Mutations in a nanobody designed against a HupH domain protein

The site posed a problem of mixed chemistry: a binder had to cover exposed leucines and prolines while accommodating nearby acidic side chains and the backbone of a strand. The target was a HupH hydrogenase expression protein C-terminal domain-containing protein from Alphaproteobacteria.

Target sequence: MAAKAEDSPLAMALLREISAALADYLETGETAVIDLKSLPMLDADRDALADLLGEGEVTATLNVAGESEVRETGYAGVWWVRHFGADRKLAAEQIEITAVPEILLAHRDDIAAAADRLAASLKTDPPEPMTTLDRDTHHV

Starting nanobody (VHH): QLQLVESGGGLVQAGGSMRLSCAASGSVSGGVMGWHRQAPGKQRELVAAILGDVARYDDSVKGRFTISRDNTKNTVYLQMNSLKVEDTAVYYCARKYFTSTSEDYWGQGTQVTVSS

Predicted starting complex, target first:
Amino acid sequence: MAAKAEDSPLAMALLREISAALADYLETGETAVIDLKSLPMLDADRDALADLLGEGEVTATLNVAGESEVRETGYAGVWWVRHFGADRKLAAEQIEITAVPEILLAHRDDIAAAADRLAASLKTDPPEPMTTLDRDTHHV
Amino acid sequence: QLQLVESGGGLVQAGGSMRLSCAASGSVSGGVMGWHRQAPGKQRELVAAILGDVARYDDSVKGRFTISRDNTKNTVYLQMNSLKVEDTAVYYCARKYFTSTSEDYWGQGTQVTVSS
Repeated sequence: MAAKAEDSPLAMALLREISAALADYLETGETAVIDLKSLPMLDADRDALADLLGEGEVTATLNVAGESEVRETGYAGVWWVRHFGADRKLAAEQIEITAVPEILLAHRDDIAAAADRLAASLKTDPPEPMTTLDRDTHHV
Repeated sequence: QLQLVESGGGLVQAGGSMRLSCAASGSVSGGVMGWHRQAPGKQRELVAAILGDVARYDDSVKGRFTISRDNTKNTVYLQMNSLKVEDTAVYYCARKYFTSTSEDYWGQGTQVTVSS
């Protein structure tokens, strides 16, 4: 009598919470984060949840003070996110309900710094094309 | 603002039983309700949690401890049987929400001491 993925009561309970969170997202735009480390999950529970959620097309790896992995599930708006500490141990494991996990977004301050650095780099390289209109240097 | 208050701790002999209660100022029916413990010099560890009607336990307490909740009383219980000296710890009740604002709520803790 082999266990099936839907025979994990915990995985099914989590799937119901994910379904409710998706409905809430559609209605109000509220995102959700389900902290999988808040439960004593068996490996079988984790495997069952992974089988039930499936895999989507997007994966990302981020290297900021350790590694983070972001994986789209087979359900649009449902993401599996894992954060590893500097010792490469799993520090956090989450299901995120959102259009795009916030960790993937460039922070505005970082974008501003990059713009400044790029502009500075161009000043030490060959001159800009003569057809370039530099509105910041016009002092009329 | 949810408040959690643990009670029922104290001194018990090894092999004995004890029931902890966690009274909540609001509903305990949503999200994860859990019991954690912290022994002297150790990190706080998750002991038991309940989501919906599904309970899960740390291996060290499986078969001996039972988590339950009574939604009409806004109370979560931890029934502890066959207690061992290594179960000695401060026990905390916790609530975790599944929202974009990750607010954890913790009780003040109740001491459980198991004597040999």

All structures were modelled, and every binding outcome was predicted from them, not measured. Numbering runs sequentially along each chain and follows no antibody scheme. Each candidate carried mutations in the best nanobody so far, called the parent.

The first candidate was p.Leu51Tyr/p.Lys96Tyr. Leu51 in CDR2 had rested against target Ala13, Leu14, Glu17 and Leu39, while Lys96 in CDR3 had formed a salt bridge with target Asp35 and touched Ser38. The pair underperformed in silico. No reliable pose emerged, but crowding at 51 and the missing charge at 96 were plausible causes.

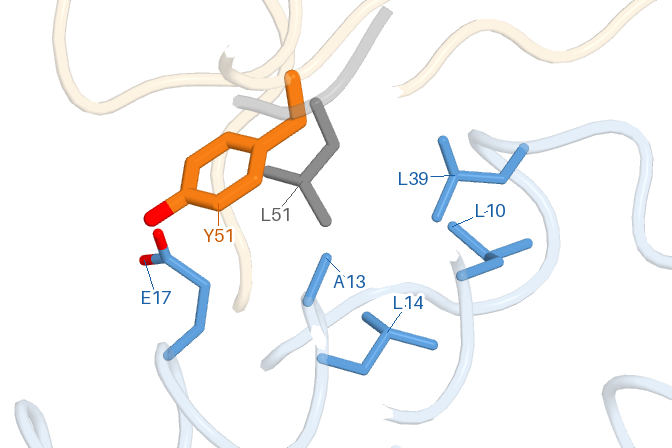
p.Leu51Tyr overlaid on the parent pose, with the old side chain gray, the new one orange and target residues, including Ala13, Leu14, Glu17 and Leu39, blue. The close-ups each come from a single predicted structure, whose polar contacts are dashed; a bond that most other predictions lack is treated as absent in the text.

In p.Val54Leu/p.Lys96Glu, a CDR2 valine lying on target Pro9 and Leu10 was enlarged, and the charge facing target Asp35 was reversed. Binding was predicted to weaken. The geometry was uncertain, though two carboxylates brought together would be expected to repel.

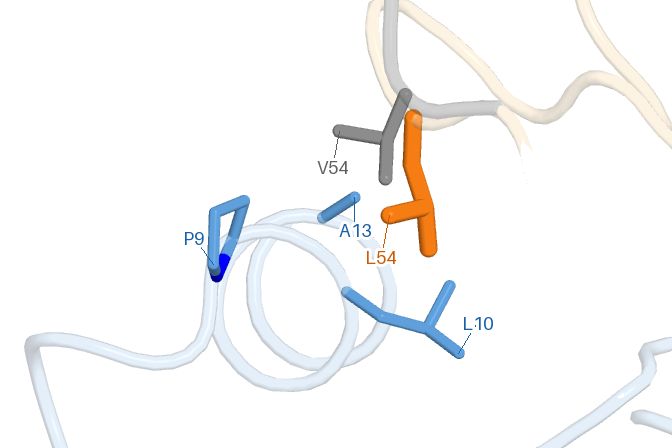
p.Val54Leu on the parent pose, near target Pro9, Leu10 and Ala13.

The mutations p.Arg56Asp/p.Lys96Tyr replaced the same lysine along with CDR2 Arg56, which had lain against target Leu10 and Pro40 and paired with Asp45. The result was a predicted loss. The nanobody could not be placed reliably, perhaps because both target aspartates had lost their positive partners.

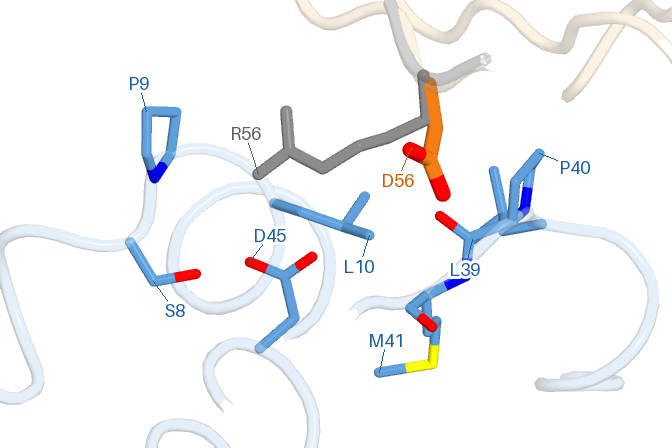
p.Arg56Asp on the parent pose, near target Leu10, Pro40 and Asp45.

Candidate p.Arg56Gln/p.Lys96Arg made the partner of target Asp45 neutral and gave target Asp35 a bulkier cation. It was less likely to bind, by the model. Its contacts were unresolved, but keeping a positive charge at 96 was evidently not enough in this combination.

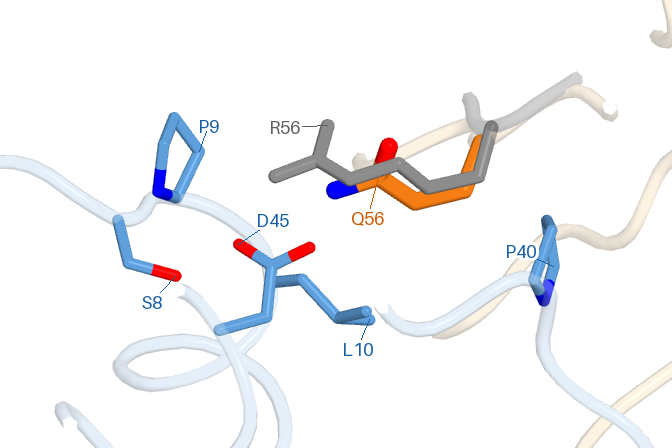
p.Arg56Gln beside target Leu10, Pro40 and Asp45.

With p.Val32Tyr/p.Asp104Tyr, tyrosines replaced a CDR1 valine touching target Leu39 and a CDR3 aspartate that had no consistent partner. This candidate underperformed the parent in silico. It lacked a dependable pose; the ring at 32 may have been too large for the space beside that leucine.

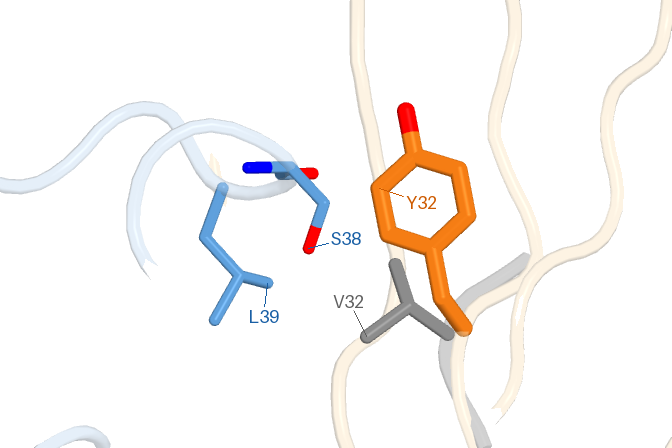
p.Val32Tyr on the parent pose, near target Ser38 and Leu39.

Next, p.Ala49Val/p.Arg56Tyr enlarged a CDR2 alanine that had grazed target Ser38, Leu39 and Pro40, and exchanged the arginine at target Asp45 for an aromatic residue. A predicted loss followed. No arrangement was convincing, so poor steric fit could not be separated from loss of charge.

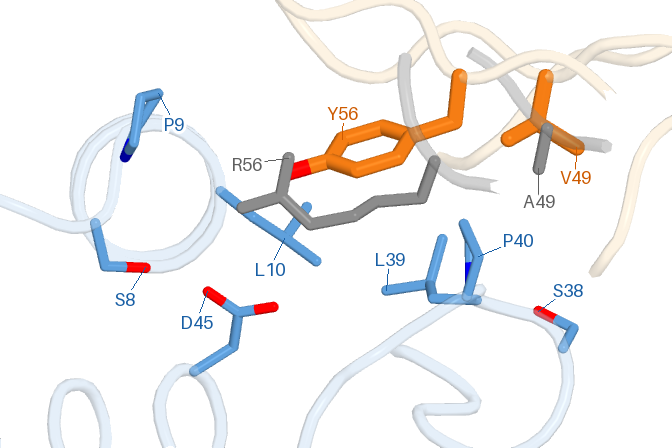
p.Ala49Val/p.Arg56Tyr with target Leu10, Leu39, Pro40 and Asp45.

Both mutations in p.Lys96Gln/p.Phe98Leu fell in CDR3, where the lysine had paired with target Asp35 and the phenylalanine had leaned on target Glu17 and Ile34. The candidate was predicted to bind more weakly. Its placement was doubtful, but giving up both a charge and a broad aromatic face offered a reasonable explanation.

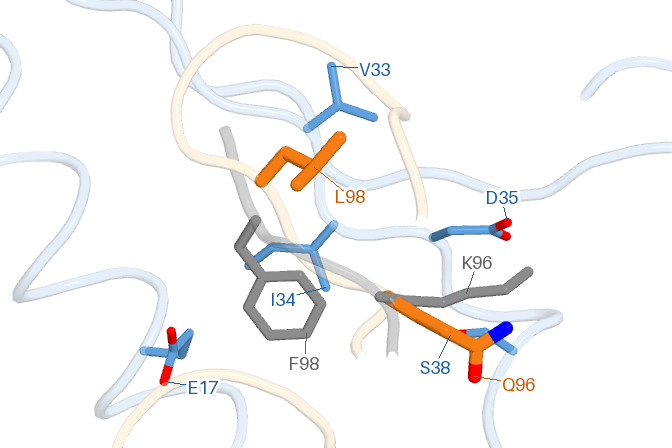
p.Lys96Gln/p.Phe98Leu with target Glu17, Ile34, Asp35 and Ser38.

Candidate p.Ala49Met/p.Arg56Leu introduced hydrophobic side chains at two positions bordering target Pro40, removing the partner of target Asp45. Predicted binding was essentially unchanged, and the parent was retained. Flexible nonpolar packing might have offset the lost salt bridge, although there was no trustworthy pose to show it.

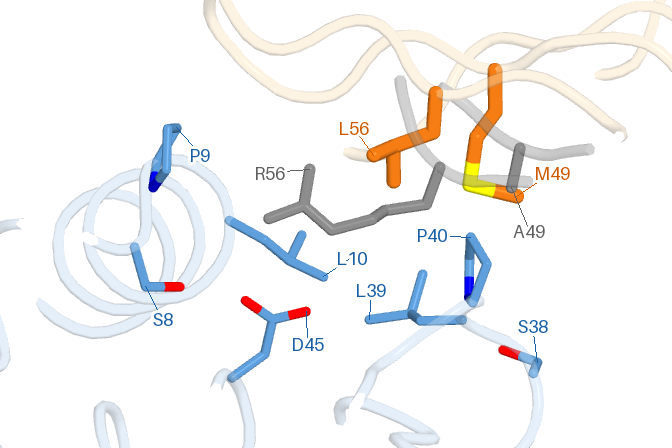
p.Ala49Met/p.Arg56Leu with target Leu10, Leu39, Pro40 and Asp45.

In p.Arg56Lys/p.Glu103Thr, lysine took over the position facing target Asp45, and threonine replaced a CDR3 glutamate without lasting target contact. The model judged binding less likely. With the charge at 56 conserved and the pose unsettled, the contacts supplied no explanation.

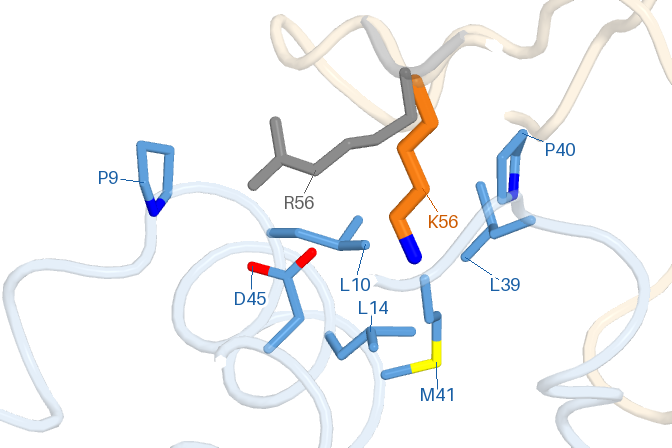
p.Arg56Lys on the parent pose, near target Leu10, Pro40 and Asp45.

The pair p.Lys96Thr/p.Ser100Leu altered the partner of target Asp35 and a CDR3 serine that had touched target Thr31 and shared a backbone hydrogen bond with it. It produced a predicted loss. The new contacts were indeterminate; threonine could not supply the salt bridge, and leucine may have crowded the neighbouring strand.

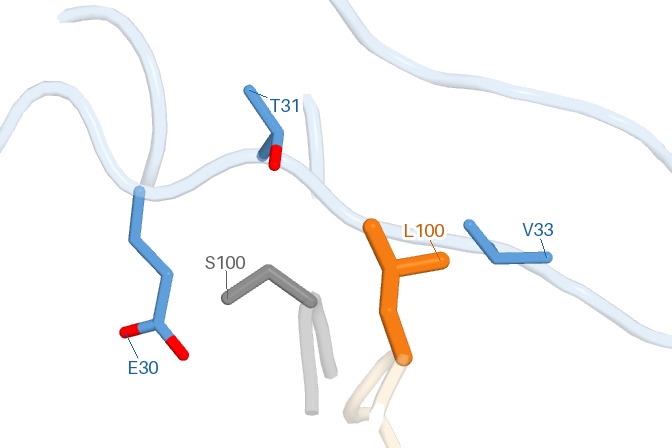
p.Ser100Leu on the parent pose, near target Glu30, Thr31 and Val33.

Candidate p.Arg56Asn/p.Ser100Arg removed the arginine at target Asp45 and installed one beside target Thr31. It underperformed in silico and had no well-defined pose. A long, charged side chain may have been hard to accommodate where the two backbones met.

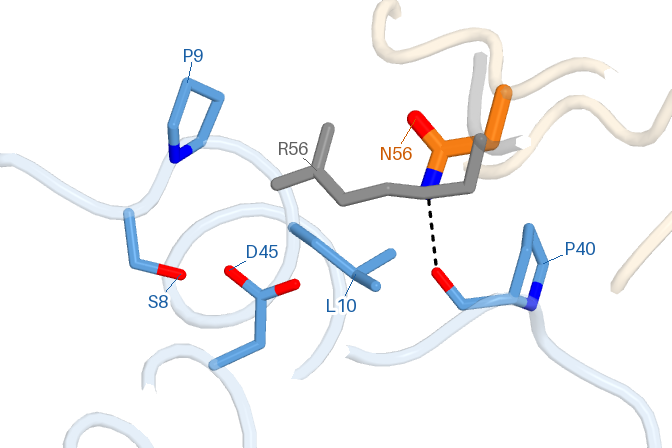
p.Arg56Asn beside target Leu10, Pro40 and Asp45.

The same neighbours of target Asp45 and Thr31 received small hydroxyl-bearing residues in p.Arg56Ser/p.Ser100Thr. Weaker binding was predicted. The structure remained uncertain, but a polar group near target Leu10 and Pro40, or branching at binder position 100, could have been unfavourable.

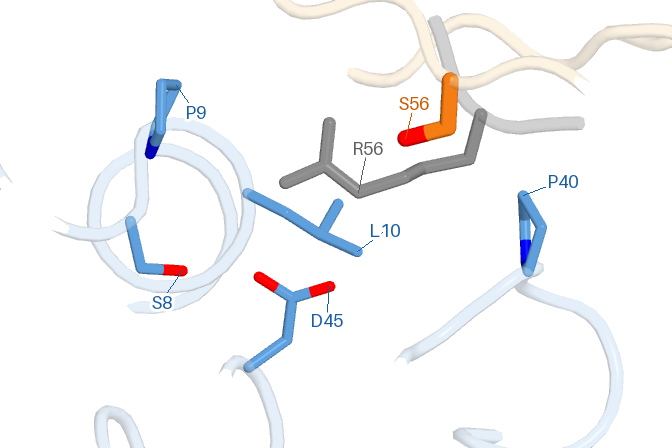
p.Arg56Ser beside target Leu10, Pro40 and Asp45.

With p.Ala49Leu/p.Arg56Ile, branched hydrophobic residues replaced the alanine skimming target Leu39 and the arginine spanning target Leu10, Pro40 and Asp45. This candidate was less likely to bind, by the model. No firm pose was obtained, but the contrast with p.Ala49Met/p.Arg56Leu suggested that shape mattered as well as hydrophobicity.

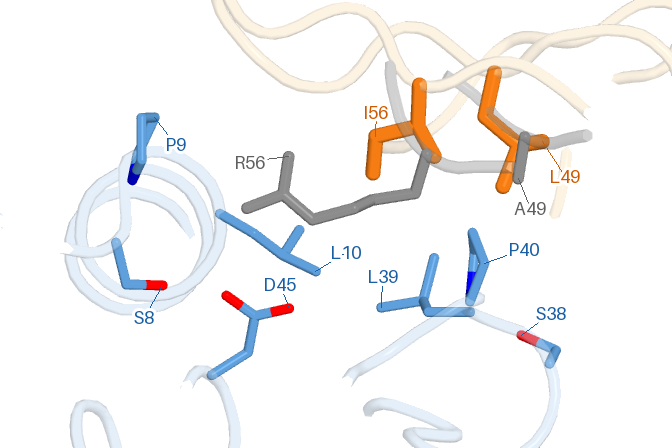
p.Ala49Leu/p.Arg56Ile with target Leu10, Leu39, Pro40 and Asp45.

In p.Arg56Tyr/p.Asp58Tyr, tyrosines replaced the partner of target Asp45 and a CDR2 aspartate in marginal contact with target Pro40. The outcome was a predicted loss. Two rings may have fitted poorly around that proline, though the complex was too uncertain to tell.

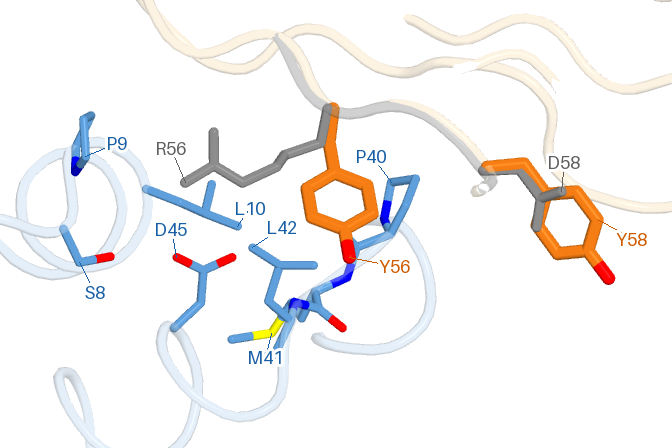
p.Arg56Tyr/p.Asp58Tyr on the parent pose, near target Leu10, Pro40, Leu42 and Asp45.

Candidate p.Arg56Ala/p.Ser100Ala trimmed the arginine at target Leu10, Pro40 and Asp45 and the serine at target Thr31. It outperformed the parent in silico by a wide margin and replaced it. Ala56 kept only the Pro40 contact, and Ala100 brushed target Thr31, Ala32 and Val33 without the earlier backbone hydrogen bond. Binder Val54 gained packing against target Ala13, as did binder Lys96 against target Asp35, while binder Phe98 lost target Glu17. Smaller side chains may have let the loops settle differently, but these contacts did not readily explain so large a predicted gain.

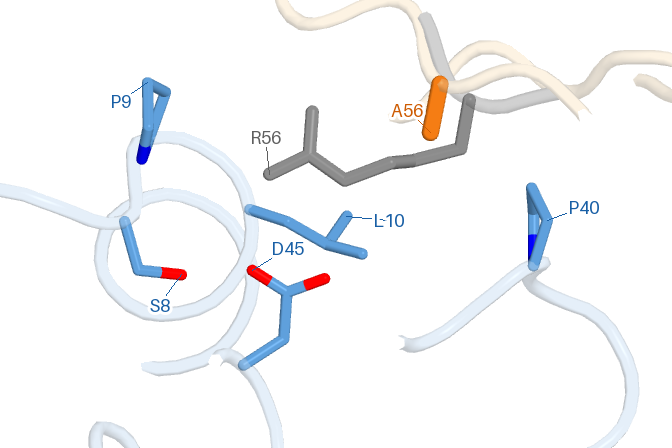
p.Arg56Ala beside target Leu10, Pro40 and Asp45.

On this new parent, p.Tyr57Ala/p.Ser102Asn changed a CDR2 tyrosine and a CDR3 serine that had lightly touched target Pro40 and Val33, respectively. The candidate was predicted to bind more tightly, and both mutations were carried forward. Ala57 still grazed the proline, Asn102 made glancing contact with target Val33, Asp35 and Gln94, and binder Ala56 now reached target Leu10. The longer amide may have suited this polar edge, or removing the ring may have eased the fit of CDR2.

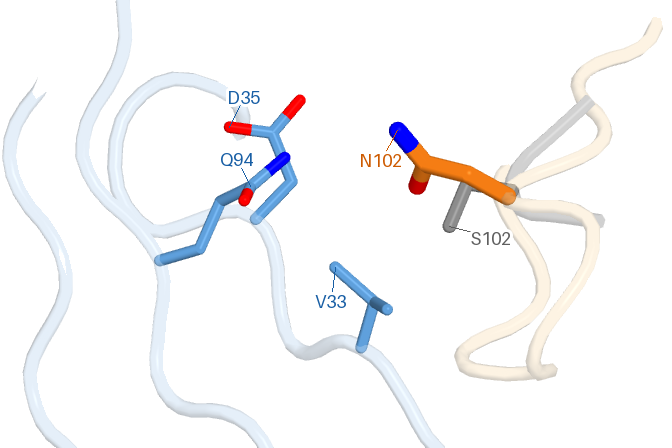
p.Ser102Asn beside target Val33, Asp35 and Gln94.

In p.Ala56Arg/p.Asp104Thr, the alanine on target Leu10 and Pro40 reverted to arginine, and a CDR3 aspartate without a stable partner became neutral. A predicted gain made this the parent. Arg56 kept both nonpolar contacts and recovered the salt bridge to target Asp45; binder Phe98 regained target Glu17, and binder Val54 lost target Ala13. The restored ion pair was a likely contributor. Thr104 made no persistent contact, but removing a negative charge could also have helped against an acidic site.

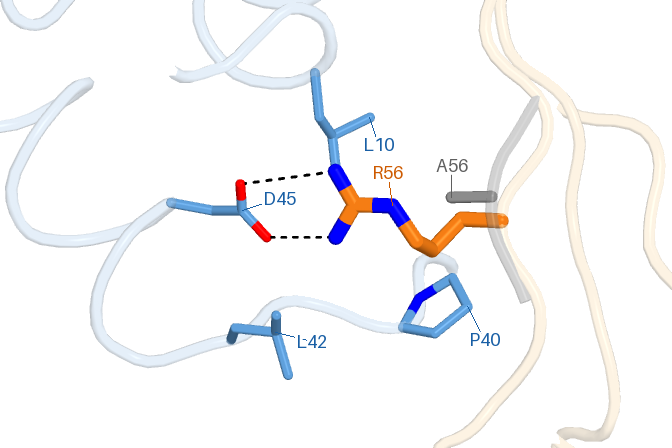
p.Ala56Arg beside target Leu10, Pro40, Leu42 and Asp45.

Candidate p.Arg56Ile/p.Ala100Ser replaced the arginine paired with target Asp45 and returned a hydroxyl to the position skirting target Thr31, Ala32 and Val33. The predicted loss was large, and the parent stood. Ile56 still lay against target Leu10 and Pro40 but could form no salt bridge. Ser100 made the same faint contacts as alanine without recovering the backbone hydrogen bond, and binder Val54 again reached target Ala13. The missing ion pair, a poorly satisfied hydroxyl, or both may have been responsible.

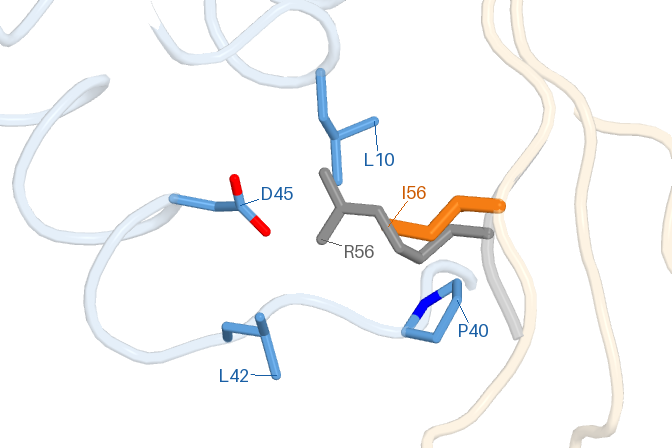
p.Arg56Ile beside target Leu10, Pro40, Leu42 and Asp45.

The best design overall was therefore the product of p.Ala56Arg/p.Asp104Thr, which differed from the starting nanobody by p.Tyr57Ala/p.Ser100Ala/p.Ser102Asn/p.Asp104Thr. It was predicted to bind far more tightly than the start, with moderate confidence in the modelled interface.

Final sequence: QLQLVESGGGLVQAGGSMRLSCAASGSVSGGVMGWHRQAPGKQRELVAAILGDVARADDSVKGRFTISRDNTKNTVYLQMNSLKVEDTAVYYCARKYFTATNETYWGQGTQVTVSS

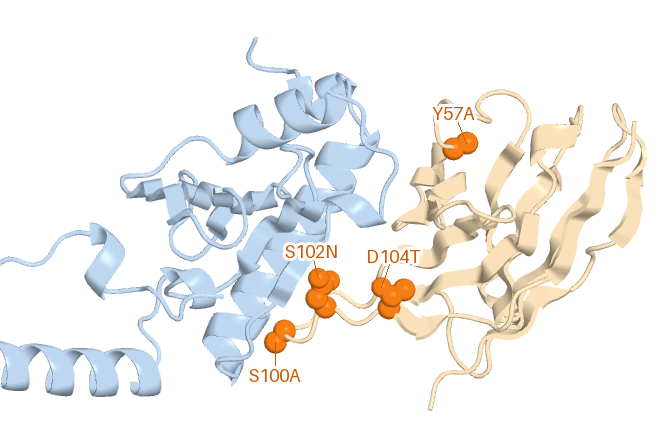
The final complex, with the target pale blue, the binder pale orange and side chains that differ from the start as orange spheres.

Taken together, the predictions favoured a compact nonpolar centre flanked by positive charges. Binder Val32, framework Leu46 and Ala49 covered target Leu39, the latter two also meeting Pro40, while binder Leu51 and Val54 lay along the target helix from Pro9 to Glu17. Binder Lys96 and Arg56 paired with target Asp35 and Asp45, respectively. Every candidate that replaced Lys96 underperformed in silico. Arg56 was more negotiable, since alanine there accompanied a large predicted gain, but arginine offered packing and an ion pair together.

Along the target strand, the favoured CDR3 placed aromatic Phe98 against target Val33, Ile34 and nearby helical Glu17, with binder Thr99 hydrogen-bonded backbone to backbone to that valine and binder Asn102 resting on it. The best predicted combination also had alanines at binder positions 57 and 100 and a neutral residue at 104. The model argued against tyrosine at 32, 51 or 56, anything larger than serine at 100, and acidic residues facing the target's aspartates. Because mutations were always made in pairs, these preferences for individual positions remained inferences.